The target is an archaeal type II toxin-antitoxin system toxin of the RelE/ParE family.

Target sequence: MYSLYIKPNIDKKLSKLYKKDKKRYEQIMKKIEEILKNPYHFKPLRAPMQNLREVHIGHFVLIYSINENKRTVTLEDYDHHDKIFVKR

Starting nanobody binder, numbered sequentially along the chain: EVQLVESGGGLVQPGGSLTLSCAASGSTDSLHYMAWYRQAPGKKRELVAGIYLSGIAEYMDSVKGRFTISRDNAKNSVYLQMNSLRAEDTAVYYCAAITEDDDDKLYWGQGTLVTVSS

Co-folded model of the target and the binder:
Amino acid sequence: MYSLYIKPNIDKKLSKLYKKDKKRYEQIMKKIEEILKNPYHFKPLRAPMQNLREVHIGHFVLIYSINENKRTVTLEDYDHHDKIFVKR
Amino acid sequence: EVQLVESGGGLVQPGGSLTLSCAASGSTDSLHYMAWYRQAPGKKRELVAGIYLSGIAEYMDSVKGRFTISRDNAKNSVYLQMNSLRAEDTAVYYCAAITEDDDDKLYWGQGTLVTVSS
């Protein structure tokens, strides 16, 4: 079983989403459950970012990483697909 | 500079219910993660349930479906609804919090005793 860690900036984004778009919040929660059941299921990003993985939720992307030593999934970023890969 | 005060512990019969409360005060603007831990005599302290500012929660396996953690961000408070209580749930329950500025430091309450016995 993998533990979940949510970085503060993503936690704040999700807190706002809970209020503004509850349906998308719930879609993200379902994807988080899928990630925790099998963190290696979703595709990694291309080199040099292959330690990060992506999940698409409509026009948005959830980025996460896996720390196998701690057995922890970290939610790293969530943003519109037009914006999220520009930052990377 | 965060102070945590627990309440709601007590004696309860097996199968019963109890609600624990924890209020945070002080520098609460940066609270990120809040949690309940428990420690039974002779055992190590263990995470029972945790909740993020977003409302995302996690639970230890033995309490899933029986315990519900919730959070009121306006009151800087976290709650643990405990249902279907068992003797093995007997422990001192501690409220804990992590701020976004220093995730290496846990703030702790003084604890509240929960006893599940006939």

All structures and outcomes here come from computation, not laboratory measurement.

## Design 1

Are glycine in place of Ser54 and glutamate in place of Ile56 an upgrade for the binder? No, they are a predicted downgrade, and the start remains the incumbent.

In the binder's CDR2, Ser54 hydrogen-bonds to target Asp11 and Tyr25, while Ile56 rests against target Ile6 and Met29. The variant has no reliable pose. Removing a hydroxyl or putting charge against nonpolar residues could each be responsible.

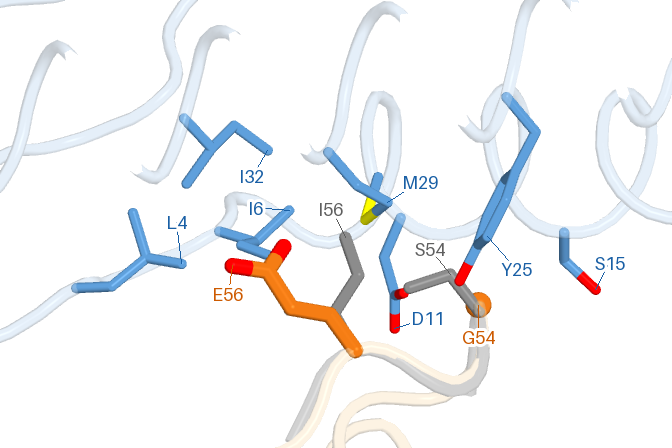
Glycine in place of Ser54 and glutamate in place of Ile56 are overlaid on the earlier pose, with old side chains gray, new ones orange and target residues, including Ile6, Asp11 and Met29, blue. The close-ups each come from a single predicted structure, whose polar contacts are dashed; the description keeps to bonds found in a majority of the models.

## Design 2

How do arginine in place of Ser54 and threonine in place of Asp103 affect affinity? Predicted affinity decreases.

Binder Asp103, in CDR3, only grazes target Tyr5, so suspicion falls on bulky arginine disrupting serine's bonds to target Asp11. No dependable pose confirms this.

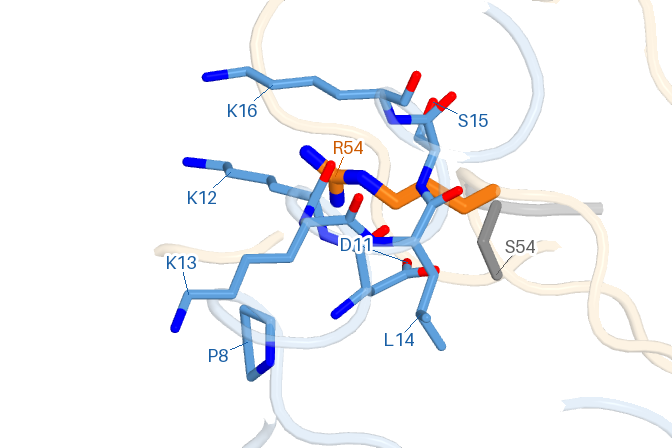
Arginine in place of Ser54 is overlaid on the earlier pose near target Asp11 and Ser15.

## Design 3

Lysine in place of Leu53 and asparagine in place of Asp103: good idea or bad? Neither, really. Predicted binding holds steady, and the incumbent stays.

Binder position 53 bonds to target Asp11 through its backbone, which lysine preserves. Binder Asn103 gains contact with target Tyr5 while binder His32 loses it, possibly an even trade.

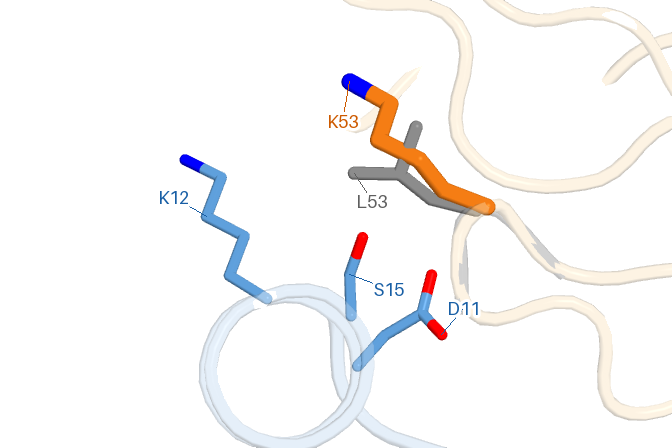
Lysine in place of Leu53 appears with target Asp11, Lys12 and Ser15.

## Design 4

Will the variant with serine in place of Leu53 bind worse? Yes, it is predicted to.

Serine could make the same backbone bond to target Asp11, yet the complex cannot be placed with confidence. The contacts do not explain this loss.

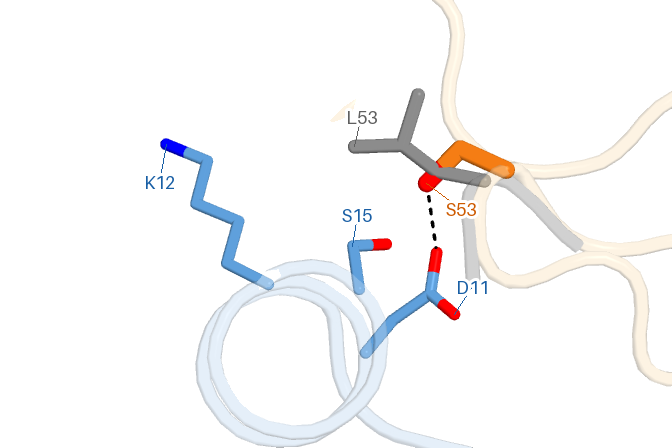
Serine in place of Leu53 appears with target Asp11, Lys12 and Ser15.

## Design 5

Does proline in place of Leu53 cost any binding? No, it gains predicted binding, and this design becomes the incumbent.

Proline has no backbone NH, and the bond to target Asp11 gives way to a faint touch. Target Leu14 now meets binder Ile56 instead of Ser54, which also loses its bond to target Tyr25. Proline's ring may hold CDR2 in a favorable shape, outweighing the lost bonds.

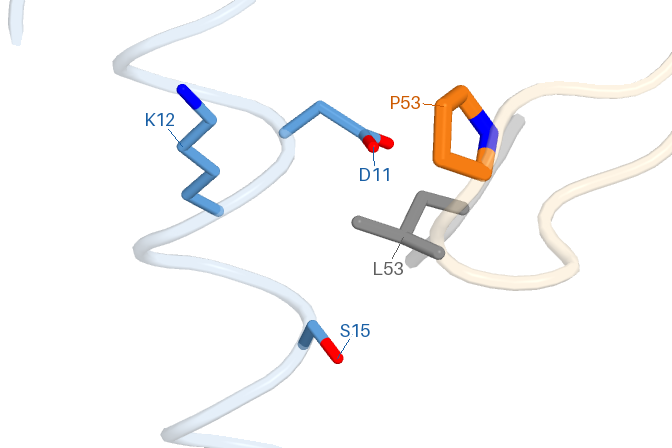
Proline in place of Leu53 appears with target Asp11, Lys12 and Ser15.

## Design 6

Are arginine in place of His32 and tryptophan in place of Tyr52 an upgrade over the incumbent? No, they are a large predicted downgrade.

Binder His32, in CDR1, lies against target Tyr5, Pro8 and Asp11 and bonds to the Ile6 backbone. Binder Tyr52 bonds to the target backbone at Leu4 and Ile6. Either larger replacement might crowd this patch, though no trustworthy pose emerges.

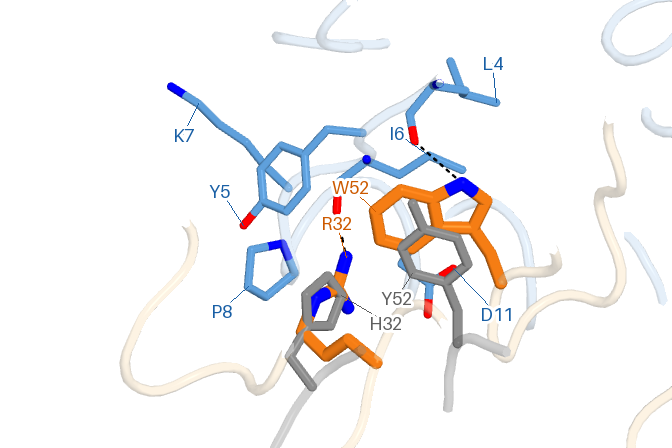
Arginine in place of His32 and tryptophan in place of Tyr52 appear with target Leu4 through Pro8.

## Design 7

What do lysine in place of Ser54 and tryptophan in place of Glu100 do to affinity? Computed affinity falls sharply.

Binder Glu100, in CDR3, touches target Pro8 and forms a salt bridge with target Lys12. Tryptophan cannot supply that charge, and lysine lacks serine's hydroxyl. The pose is uncertain, and either edit could matter.

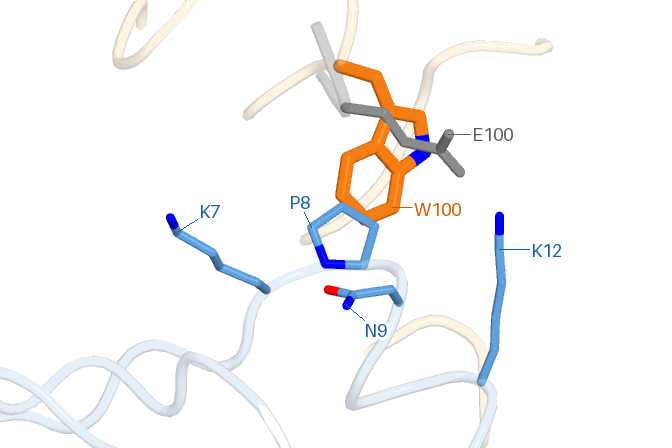
Tryptophan in place of Glu100 is overlaid on the earlier pose near target Pro8 and Lys12.

## Design 8

Is tryptophan in place of Tyr52, alone, a good idea or a bad one? Neither: modelled binding is about level, and the edit is not kept.

Tryptophan retains the bond to target Ile6 and loses that to Leu4, but lies along Leu4, Tyr5 and Ile6, which may compensate. This tolerance points to arginine as the likelier problem in design 6.

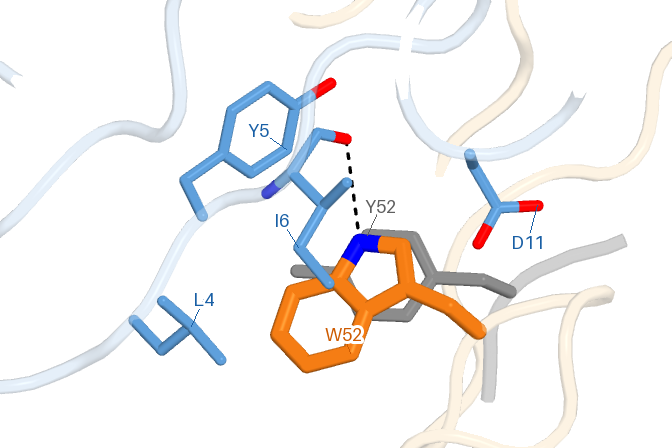
Tryptophan in place of Tyr52 appears with target Leu4, Tyr5 and Ile6.

## Design 9

Will arginine in place of Tyr52 and valine in place of Ser54 make binding worse? Yes, far worse in the prediction.

No convincing pose is found. Arginine would bring charge beside target Ile6, and branched valine cannot reproduce serine's side-chain bond to target Asp11. Both are plausible causes.

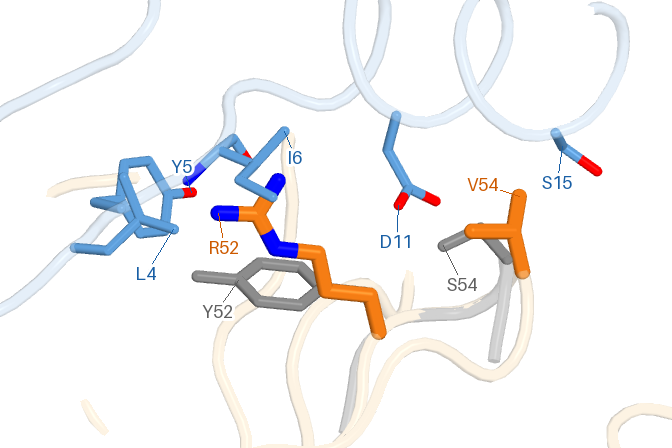
Arginine in place of Tyr52 and valine in place of Ser54 are overlaid on the earlier pose near target Ile6 and Asp11.

## Design 10

Do glutamate in place of Pro53 and aspartate in place of Glu100 cost anything? Yes, much predicted binding is lost.

The first edit removes proline's constraint and puts an acid near target Asp11. The second shortens the side chain reaching target Lys12. Without a settled pose, repulsion and poor reach remain conjectures.

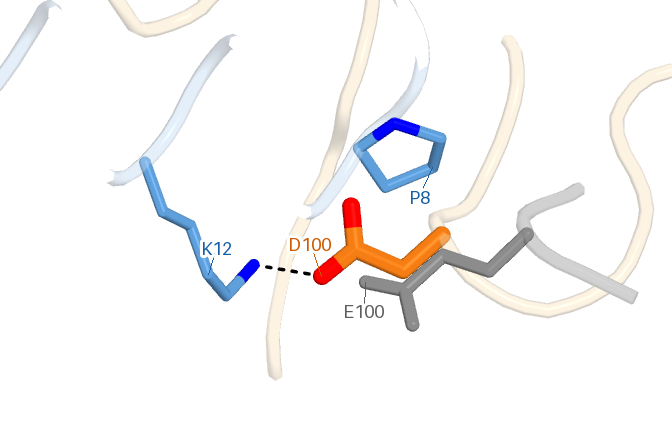
Aspartate in place of Glu100 appears with target Pro8 and Lys12.

## Design 11

Is lysine in place of Ser54, by itself, an upgrade? No, it is a steep predicted downgrade.

Opposite charge might seem to suit target Asp11, but no reliable pose results. Serine's close fit against target Asp11 and Ser15 probably leaves little room for lysine. This edit alone could account for design 7.

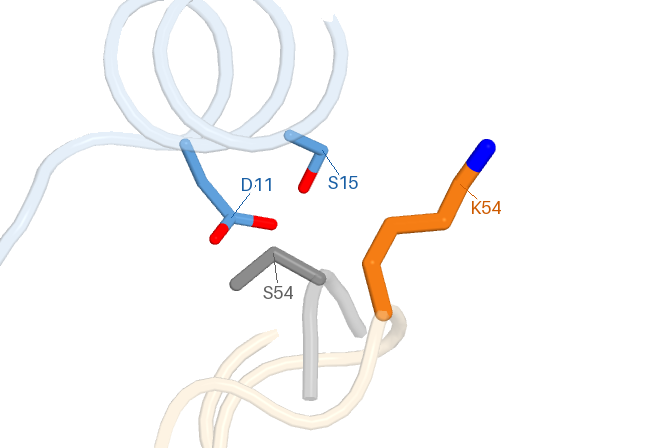
Lysine in place of Ser54 appears with target Asp11 and Ser15.

## Design 12

How does affinity respond to glutamine in place of His32 and asparagine in place of Glu58? It is predicted to decrease greatly.

Binder Glu58, in CDR2, hardly reaches target Leu4, whereas histidine's ring nestles against target Tyr5 and Pro8. Losing the ring seems the likelier cause, but the edits are not separated and the pose is unresolved.

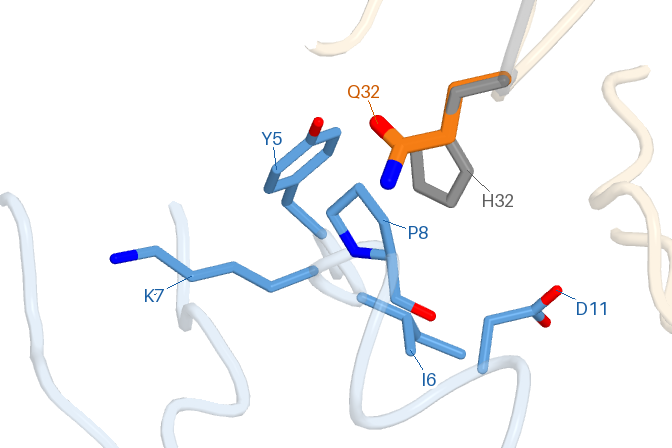
Glutamine in place of His32 is overlaid on the earlier pose near target Tyr5, Ile6 and Pro8.

## Design 13

Tyrosine in place of Ile98: good idea or bad? Bad idea; expected binding drops steeply.

Binder Ile98, in CDR3, only brushes target Tyr5, so direct contacts explain little. The variant has no dependable pose, perhaps because the larger ring disturbs the loop.

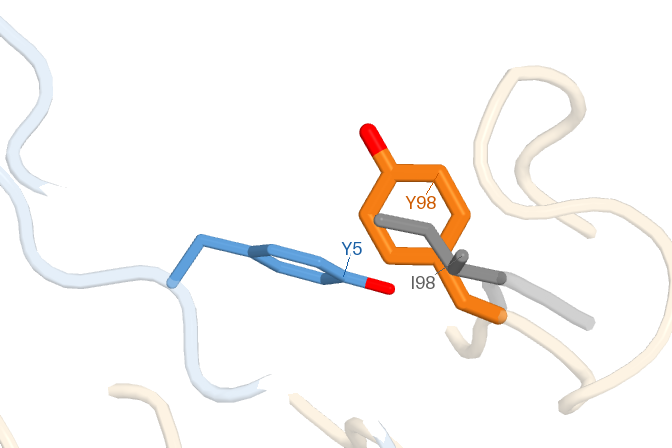
Tyrosine in place of Ile98 appears with target Tyr5.

## Design 14

Will the variant with alanine in place of Ser54 bind worse? Yes, its computed binding is weaker.

Alanine adds no bulk, yet the pose is still uncertain. This suggests that serine's hydroxyl bond to target Asp11 matters in itself. The loss is milder than with lysine, consistent with size carrying a further penalty.

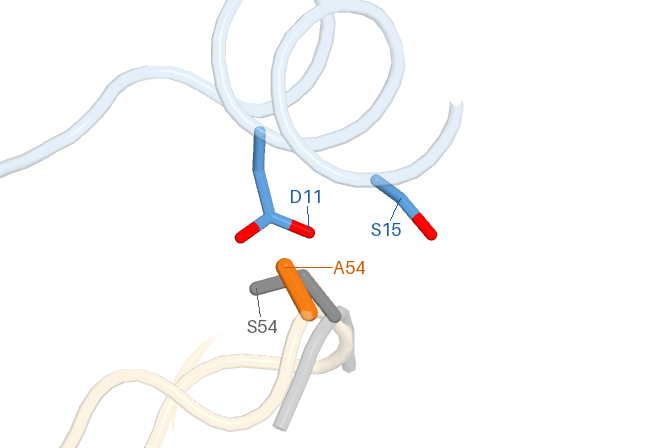
Alanine in place of Ser54 appears with target Asp11 and Ser15.

## Design 15

Does glutamate in place of His32 cost any binding? Yes, the predicted loss is large.

No credible pose remains. Charged glutamate cannot donate histidine's hydrogen bond to the target Ile6 backbone, has no ring to set against target Pro8, and probably repels target Asp11.

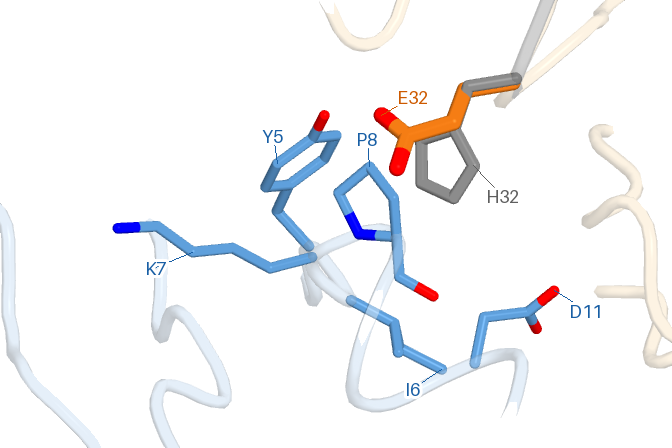
Glutamate in place of His32 is overlaid on the earlier pose near target Ile6, Pro8 and Asp11.

## Design 16

Are histidine in place of Ser54 and isoleucine in place of Asp103 an upgrade? No, they are a major predicted downgrade.

In the incumbent, Asp103 rests against target Tyr5 and Ser54 bonds to target Asp11. Crowding by histidine would fit the earlier serine replacements, but the pose is unreliable and isoleucine may contribute.

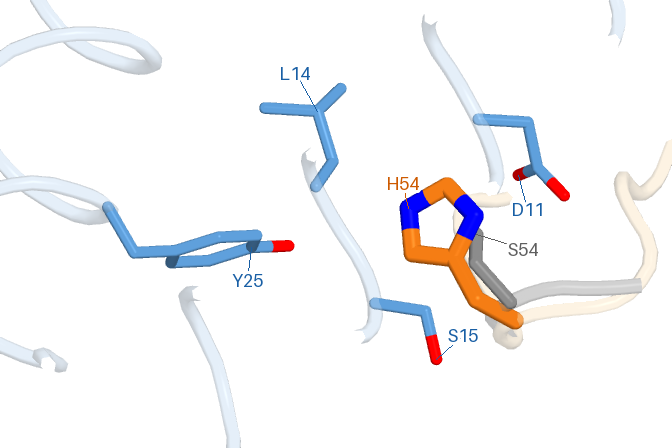
Histidine in place of Ser54 appears with target Asp11, Leu14, Ser15 and Tyr25.

## Design 17

What effect do glutamine in place of Glu58 and proline in place of Asp103 have on affinity? Predicted affinity increases, and both edits join the incumbent.

Where glutamate made little contact, binder Gln58 bonds to the target backbone at Tyr2 and Leu4 and lies against Ser3. Its amide can donate as well as accept hydrogen bonds, which likely suits an exposed strand. Binder Pro103 only skims target Tyr5, and binder Tyr52 loses contact with target Asp11. The contacts point to glutamine, but proline may also help by shaping CDR3.

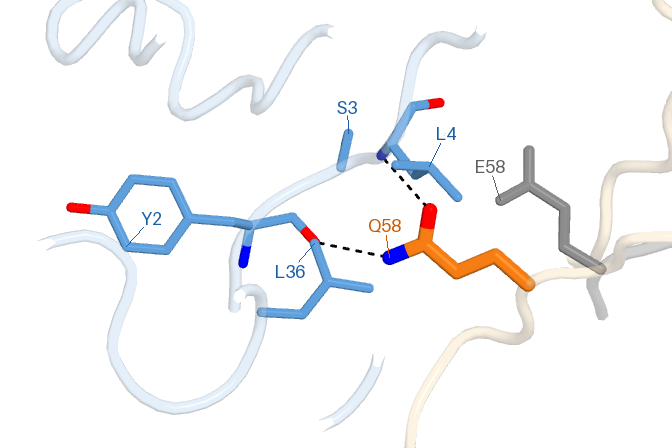
Glutamine in place of Glu58 appears with target Tyr2, Ser3 and Leu4.

## Design 18

Lysine in place of Tyr33 and methionine in place of Tyr52: good idea or bad? Good idea; predicted affinity rises greatly, making this the incumbent.

Binder Tyr33, in CDR1, had no steady contact, whereas lysine bonds to target Ser3 and the Leu4 backbone. Methionine gives up tyrosine's hydrogen bonds but still touches target Ile6. Binder framework residue Leu47 now meets target Met1 and Ser3, and binder Gln58 packs against target Leu4. Two flexible side chains may let the strand settle closer, though the credit belongs to the pair.

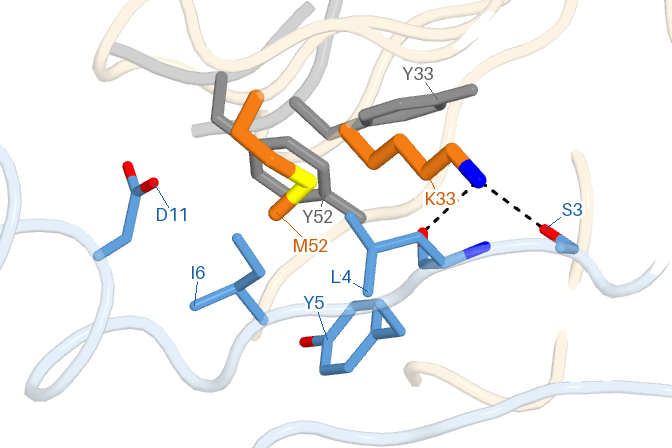
Lysine in place of Tyr33 and methionine in place of Tyr52 appear with target Ser3 through Ile6.

## Design 19

Will the variant with asparagine in place of Gln58 bind worse? Yes, modelled binding weakens, so glutamine stays.

The shorter amide keeps its bond to target Leu4 but loses the Tyr2 bond and Ser3 contact, suggesting that reach matters. Binder Lys33 also loses its bond to target Ser3, while gaining contact with target Tyr5.

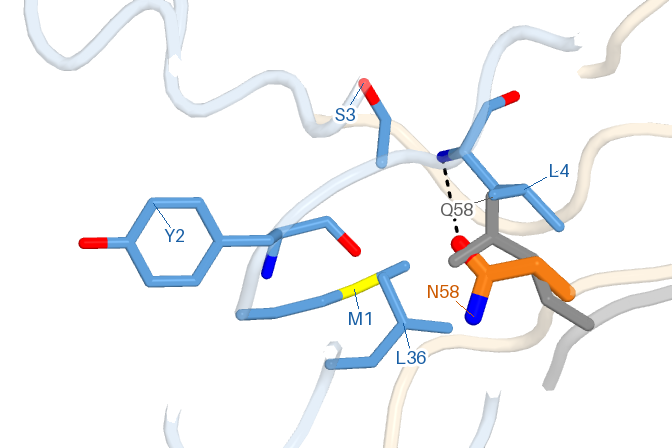
Asparagine in place of Gln58 appears with target Tyr2, Ser3 and Leu4.

## What the target wants

Design 18 is the overall best, with far better predicted binding than the start. It carries the new residues Lys33, Met52, Pro53, Gln58 and Pro103.

Final sequence: EVQLVESGGGLVQPGGSLTLSCAASGSTDSLHKMAWYRQAPGKKRELVAGIMPSGIAQYMDSVKGRFTISRDNAKNSVYLQMNSLRAEDTAVYYCAAITEDDPDKLYWGQGTLVTVSS

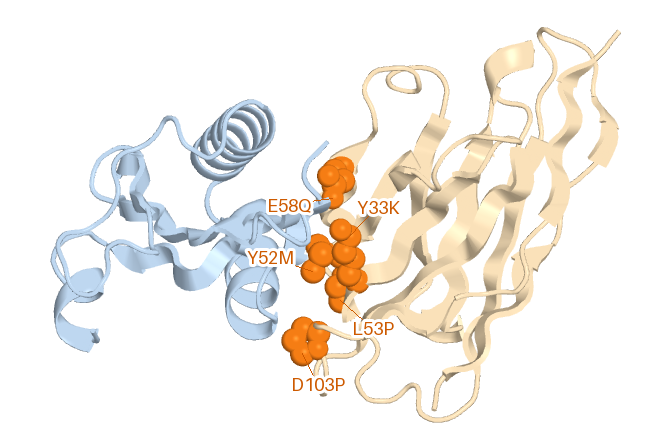
The final complex shows the target in pale blue, the binder in pale orange and side chains that differ from the start as orange spheres.

The predictions favor a binder that hydrogen-bonds along the target's N-terminal backbone. That means a histidine ring at binder position 32 for target Ile6, a long donor such as lysine at 33 for target Leu4, and an amide with glutamine's reach at 58 for target Tyr2 and Leu4. Beside the target helix, they favor a small hydroxyl-bearing serine at 54, bonded to target Asp11 and preceded by proline.

Nonpolar packing from binder Leu47, Met52, Ile56 and Ile98 supports these bonds, and position 52 accepts several large, uncharged side chains. Binder Lys64 and Asp104 add modelled salt bridges to target Glu33 and Lys70, respectively, though neither is tested by an edit.

The predictions argue against replacing binder His32 or Ser54, shortening Gln58, or placing serine at 53 or tyrosine at 98.